Mutations in a nanobody designed against a bacterial plasmid stabilization protein

The target was a bacterial plasmid stabilization protein: MRRRIVFSPEAQADLLSLYDYIADQSGEARAIAYVEQIEAYCRGFVTFPKRGTRRDDIRDGLRTVGFKRRLTIAFHVEPDRVVFDRILYGGRDVERAFH

The starting nanobody, numbered sequentially along its chain, was: EVQLVESGGGLVQAGGSLRLFCAASGFTFSNSYMAWLRQAPGKRREWVALIDEDDELLYADSVKDRFTISRDNAKNTVSLQMNSLKPEDTAIYFCARRDSRFKYLWGQGTQVTVSS

Here is the predicted structure of the unmutated complex.
Amino acid sequence: MRRRIVFSPEAQADLLSLYDYIADQSGEARAIAYVEQIEAYCRGFVTFPKRGTRRDDIRDGLRTVGFKRRLTIAFHVEPDRVVFDRILYGGRDVERAFH
Amino acid sequence: EVQLVESGGGLVQAGGSLRLFCAASGFTFSNSYMAWLRQAPGKRREWVALIDEDDELLYADSVKDRFTISRDNAKNTVSLQMNSLKPEDTAIYFCARRDSRFKYLWGQGTQVTVSS
Repeated sequence: MRRRIVFSPEAQADLLSLYDYIADQSGEARAIAYVEQIEAYCRGFVTFPKRGTRRDDIRDGLRTVGFKRRLTIAFHVEPDRVVFDRILYGGRDVERAFH
Repeated sequence: EVQLVESGGGLVQAGGSLRLFCAASGFTFSNSYMAWLRQAPGKRREWVALIDEDDELLYADSVKDRFTISRDNAKNTVSLQMNSLKPEDTAIYFCARRDSRFKYLWGQGTQVTVSS
């Protein structure tokens, strides 16, 4: 019933870039809090993971969901896990992220 | 006391190679998320290579096929092999570790200067 949550290497790099950006702009405490909120949200996908908008036009099985107005989370669902493929901040182009 | 210390930086001619090391004190690297980032003068710091808790690797496009990240758990180090260096690679290089609470620990950095 419950699936594992996995962040792809690309999503982990996205999180690192976001952390470093926020820490530079607003301090480490705010960066930690923001990234923790993203992770907590993603952990909720262990149940009812088929959310958001289907983007099979970009990649078969791809889905996107918005978070906190400035974040687009791209993911796909496998039988035993939810894989977060990208964590895109500031209106970054999803199509370009998945060449 | 938990610290990361980078070493191996220096001056090298374009086309040359350099190997950076990141050593930890106060903890072990095994199954840790580790990354190398760089900051060129007047630029924002950017990631260049990472190795995750499952030893999966990723490289920034600008360094792909030239840089290799590796981990040596016996020596408790992470290294960055840099080949075919370009003047654009001139930067302060930092290693970083992400802990289980998504807090990043940074080293002080090591300077790499690539002359034309």

All structures and effects on binding described here came from calculation, and none was measured in an experiment.

The first mutant carried Leu57→Ile, in the nanobody's CDR2 loop, where the leucine had no consistent contact with the target. Predicted affinity was essentially unchanged, so the starting sequence remained the working design. The isoleucine found no steady partner either, which probably explains why moving the branch in this side chain mattered so little.

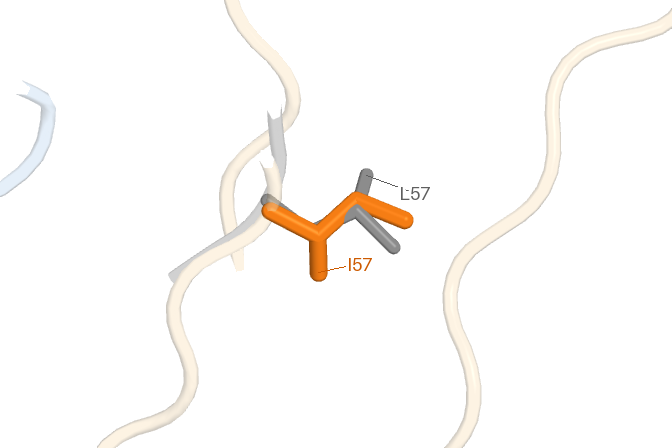
Leu57→Ile, with the old side chain in gray and the new in orange; target residues, blue in the close-ups, are too distant to appear here. Here and below, any dashes link polar atoms that lie close in one sampled model; a bond that most other predictions lack is treated as absent in the text.

In CDR3, Tyr104→Trp enlarged an aromatic residue that lay against the target's Leu16 and Tyr19. The mutation was predicted to be harmless but no help, and tyrosine stayed. Tryptophan met the same residues, suggesting that this hydrophobic patch of helix could accept either ring system.

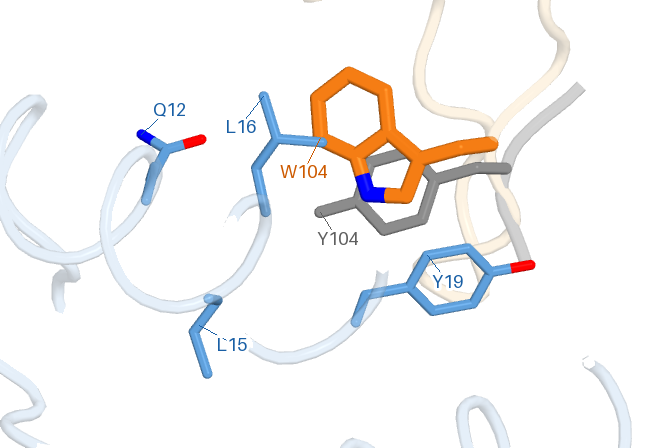
Tyr104→Trp beside the target's Gln12, Leu15, Leu16 and Tyr19.

Back in CDR2, Leu58→Tyr replaced a leucine that rested on the target's Pro9 and Glu10. The predicted effect was strongly negative, and the mutation was dropped. The mutant could not be placed on the target with confidence, so its contacts were uncertain. A rigid, bulky ring may have been a poor match for the space the leucine filled.

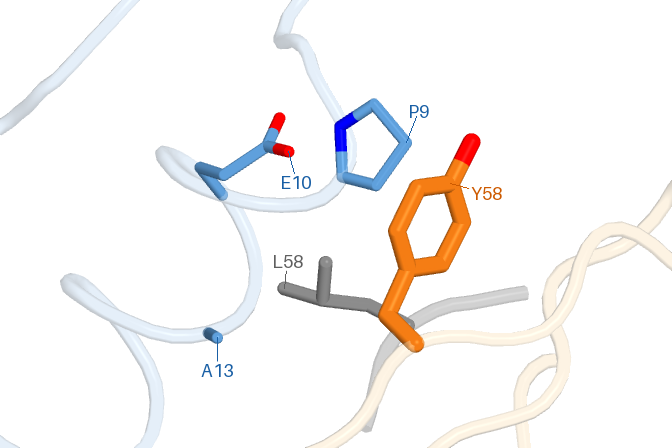
Leu58→Tyr with Pro9, Glu10 and Ala13 of the target.

The next mutant, Tyr104→Met, put a flexible chain in place of the CDR3 ring that touched the target's Leu16 and Tyr19. It was predicted to weaken binding and was set aside. No reliable binding geometry emerged. Since tyrosine and tryptophan had performed alike, a reasonable inference was that the site preferred a broad aromatic face, and that being hydrophobic was not enough.

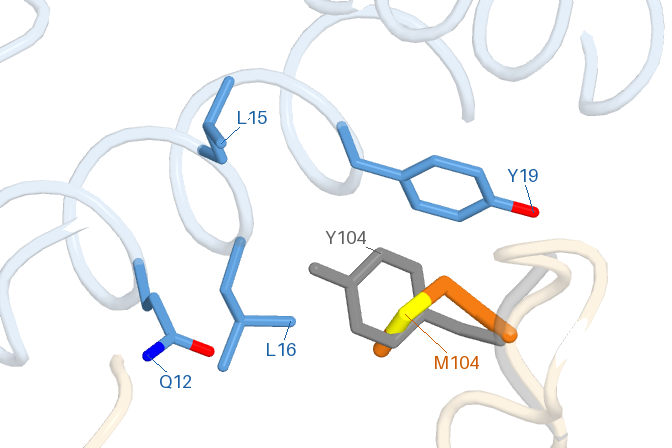
Tyr104→Met laid onto the earlier design's pose, with the target's Gln12, Leu15, Leu16 and Tyr19.

Asp52→Asn removed the charge from a CDR2 residue that only grazed the target's Pro9 and Gln12. Predicted affinity was higher, and this mutant became the working design. The asparagine settled against Gln12 and formed a hydrogen bond with it. Nearby, the nanobody's Glu53 gained a hydrogen bond to Gln12 while its Arg98 lost one, and its Glu56 came to rest on Pro9. A neutral amide, able both to donate and to accept hydrogen bonds, probably suited the glutamine, and it may also have eased repulsion within this acidic loop.

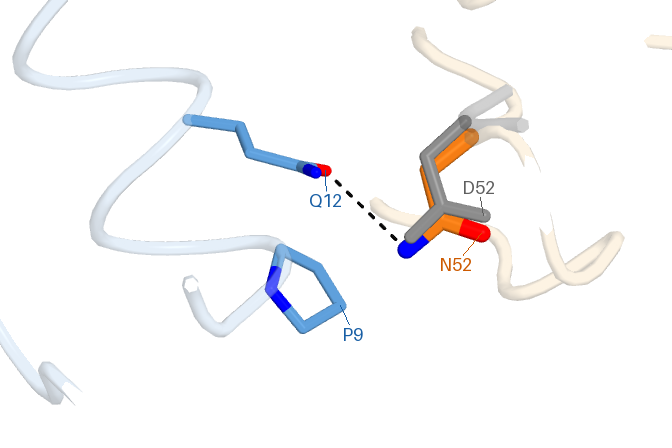
Asp52→Asn next to the target's Pro9 and Gln12.

On that background, Leu58→Met exchanged the branched CDR2 side chain lying on the target's Pro9 and Glu10 for an unbranched one. The calculation strongly disfavored it, and leucine was retained. The modelled complex was too uncertain to yield contacts. With both tyrosine and methionine faring badly, the position seemed to depend on leucine's particular shape.

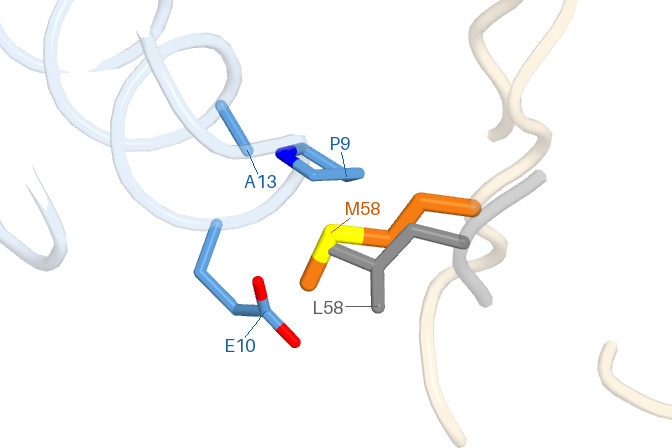
Leu58→Met alongside target residues Pro9, Glu10 and Ala13.

Glu56→Ile, also in CDR2, made a hydrophobic residue out of the acidic one touching the target's Pro9. The predicted effect was neutral, and the working design kept its glutamate. Isoleucine still touched Pro9, while the nanobody's Asn52 lost its close packing against the target's Gln12. The contact with proline apparently needed no charge and gained little from a greasier partner.

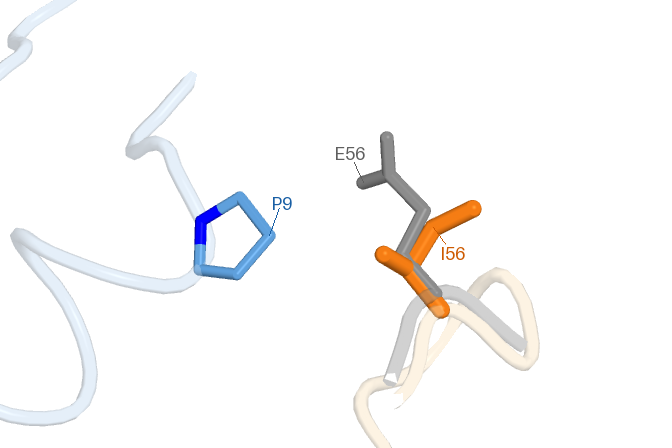
Glu56→Ile and the target's Pro9.

In CDR3, Phe102→Ser removed a large ring that contacted the target's Phe7, Leu15, Val35 and Glu39. This was predicted to strengthen binding greatly, and it was carried forward along with Asn52. Serine kept the contact with Val35 and made a hydrogen bond to Glu39, and the nanobody's Arg98 gained a salt bridge to that same glutamate. The ring had probably crowded a carboxylate that was better served by polar company. A side chain can touch a good deal of hydrophobic surface and still be a poor fit for its site.

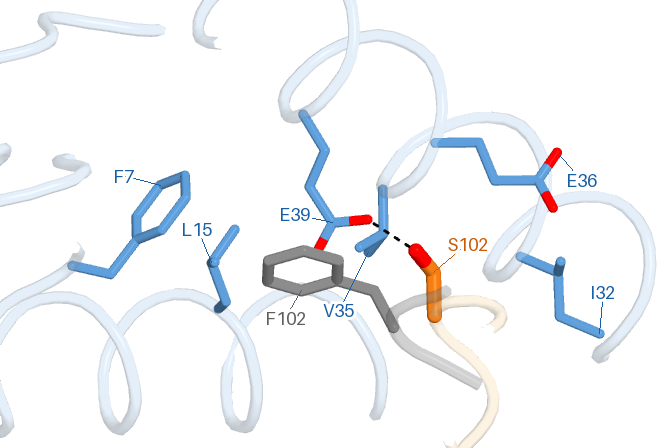
Phe102→Ser among the target's Phe7, Leu15, Ile32, Val35, Glu36 and Glu39.

Ser102→Tyr then offered a ring and a hydroxyl together, where serine had touched the target's Val35 and hydrogen-bonded to its Glu39. Predicted affinity was lower, so serine remained. Tyrosine lay against both residues without making the hydrogen bond, and the salt bridge from the nanobody's Arg98 to Glu39 disappeared. As with phenylalanine, aromatic bulk seemed to obstruct polar contacts with the glutamate.

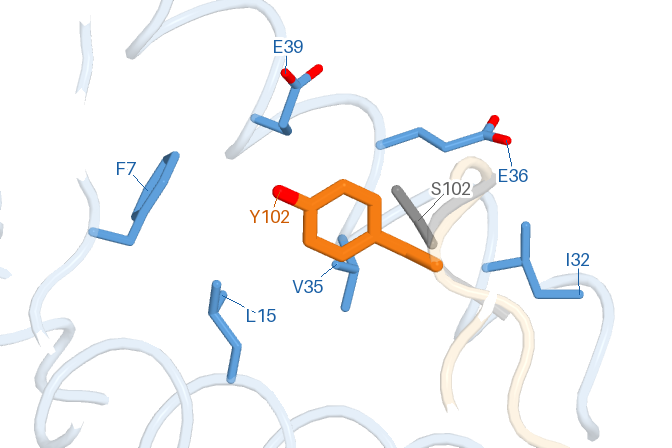
Ser102→Tyr with target residues Phe7, Leu15, Ile32, Val35, Glu36 and Glu39.

Asn52→Arg brought a long, positively charged side chain to the CDR2 position that hydrogen-bonded to the target's Gln12. The mutation was predicted to be harmful and was not kept. Yet arginine preserved a hydrogen bond to Gln12, lay against that residue and the target's Pro9, and added a hydrogen bond to the backbone of its Phe7. These contacts did not explain the loss, although confining a flexible, charged group may have cost more than they returned.

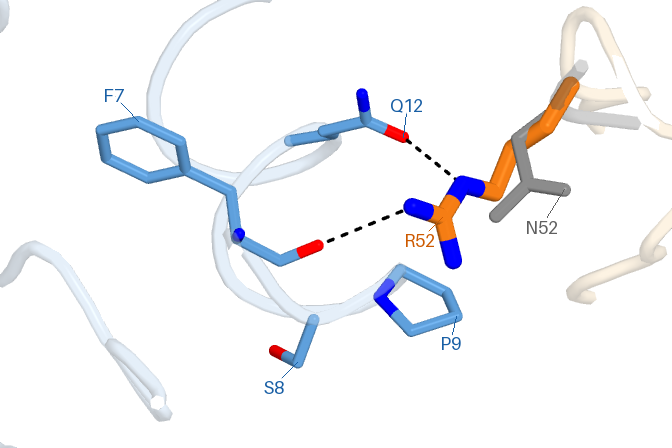
Asn52→Arg near Phe7, Ser8, Pro9 and Gln12 of the target.

The following mutant, Asn52→Asp, restored the starting residue in place of the amide bonded to the target's Gln12. Its predicted affinity was much lower, and Asn52 stayed. Aspartate also formed a hydrogen bond to Gln12, so the mere presence of that bond could not account for the difference. Taken with the arginine result, this pointed to a preference for a neutral side chain, perhaps because a charge is costly to pull out of water.

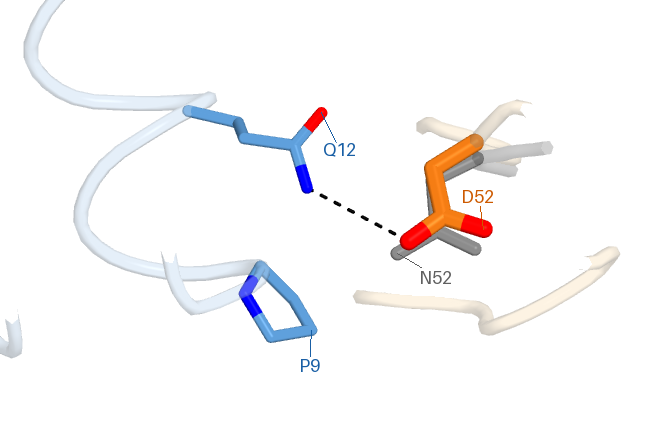
Asn52→Asp with the target's Pro9 and Gln12.

Lys103→Leu changed a CDR3 lysine that leaned on the target's Ile32. The calculation disfavored the mutant, and the lysine was retained. Leucine touched Ile32 as well, leaving no clear explanation in the contacts. Lysine can offer a hydrocarbon stem while keeping its charged tip in water, and that may have suited a helix carrying several acidic residues.

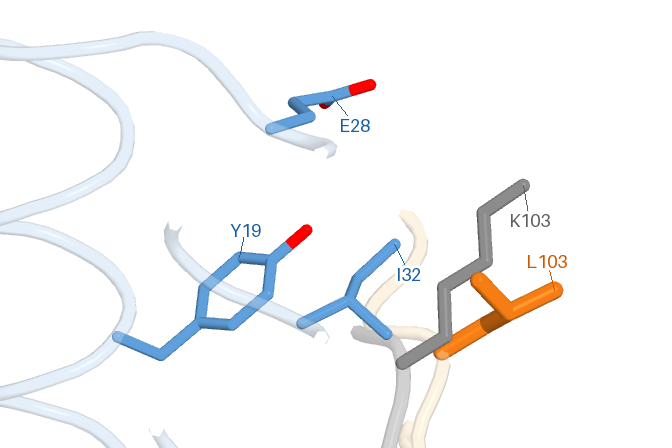
Lys103→Leu beside the target's Tyr19, Glu28 and Ile32.

Elsewhere in CDR3, Arg98→Ile replaced the arginine that formed a salt bridge with the target's Glu39. It was predicted to weaken binding substantially and was discarded. Isoleucine contacted the target's Leu16 instead. The lost bridge was one possible cause, but a branched, nonpolar side chain might simply have been ill suited to these polar surroundings, and this mutant could not separate the two explanations.

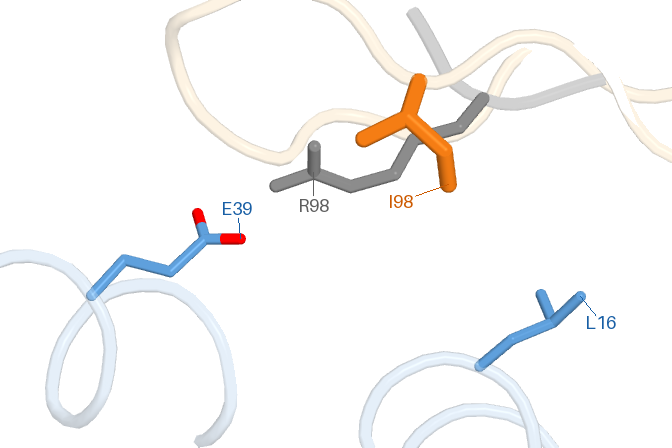
Arg98→Ile with Leu16 and Glu39 of the target.

In CDR1, Tyr33→Met altered a residue that lay against the target's Gln12 and hydrogen-bonded to its backbone. The predicted effect was positive, and Met33 joined Asn52 and Ser102 in the working design. Methionine itself only brushed Gln12, but the nanobody's Leu50 now made contact with that residue. Removing the ring may have let neighboring side chains fit more closely, though the contacts alone did not show why this outweighed a lost hydrogen bond.

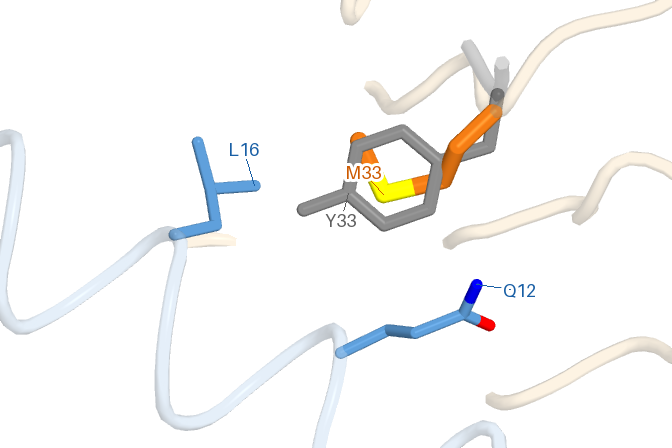
Tyr33→Met near the target's Gln12 and Leu16.

Ser102→Arg lengthened the CDR3 residue that by now touched the target's Val35 and Glu36 and hydrogen-bonded to its Glu39. Predicted affinity stayed about level, and serine was kept. Arginine lay against Glu36 and formed salt bridges with both glutamates, while the nanobody's Lys103 gained a contact with the target's Glu28. However, the new charge also came close to the target's Arg43, and that repulsion may have offset the gains. Arginine's size was evidently tolerable, which suggested that polarity mattered more here than smallness.

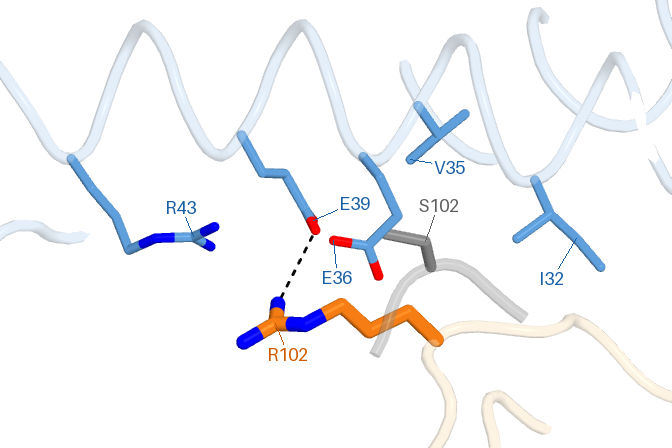
Ser102→Arg among target residues Ile32, Val35, Glu36, Glu39 and Arg43.

Arg98→Glu reversed the charge of the CDR3 residue paired with the target's Glu39. The mutation was predicted to be harmless, though without benefit, and arginine stayed. Glutamate lost the salt bridge and only skimmed the target's Gln12, while the nanobody's Leu50 gained a contact with the target's Pro9. The bridge therefore looked dispensable, at least with Met33 present. The earlier isoleucine penalty may have owed more to shape or lack of polarity, although the two mutants were made on different backgrounds.

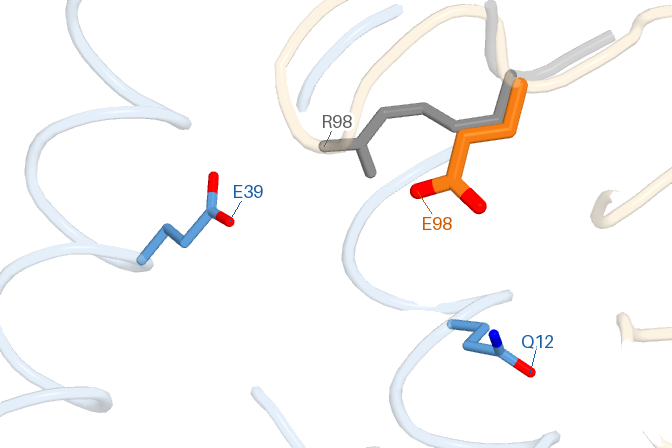
Arg98→Glu with the target's Gln12 and Glu39.

The best design overall combined Tyr33→Met, Asp52→Asn and Phe102→Ser. Its interface was modelled with confidence, and its predicted affinity was far higher than that of the starting nanobody.

Its sequence was: EVQLVESGGGLVQAGGSLRLFCAASGFTFSNSMMAWLRQAPGKRREWVALINEDDELLYADSVKDRFTISRDNAKNTVSLQMNSLKPEDTAIYFCARRDSRSKYLWGQGTQVTVSS

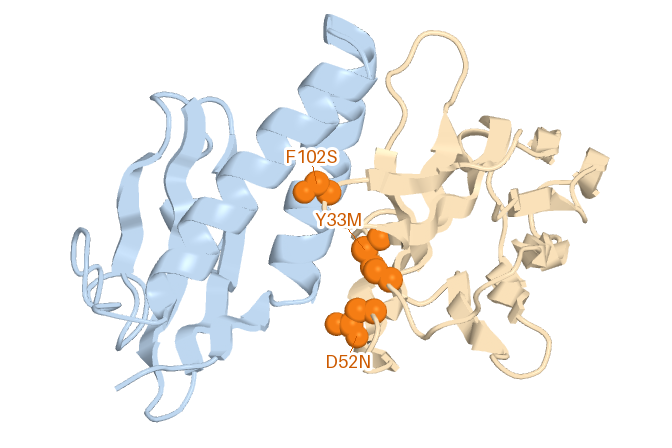
The whole final complex, with the target in pale blue, the nanobody in pale orange and the side chains that differ from the start as orange spheres.

Taken together, the predictions favored a binder that covered the target's helices with hydrophobic side chains while giving Gln12 and Glu39 polar partners. On the nanobody, Leu58 covered the target's Pro9 and Glu10, an aromatic residue at 104 covered its Leu16 and Tyr19, and Lys103 lay on its Ile32. The framework also took part, although it was never mutated: Leu37, Trp47 and Trp106 met the target surface formed by Ala13, Leu16, Tyr19 and Asp20, while Arg44 touched the target's Tyr21 and Arg45 formed a salt bridge with Asp20.

Near the target's Gln12, the calculation favored a neutral amide at nanobody position 52 and methionine over tyrosine at 33. Near its Glu39, it favored serine or arginine at 102 and accepted either arginine or glutamate at 98. Positions 56 and 57 each tolerated isoleucine. The choices to avoid, by these predictions, were a charge at 52, tyrosine or methionine at 58, isoleucine at 98, an aromatic ring at 102, leucine at 103 and methionine at 104.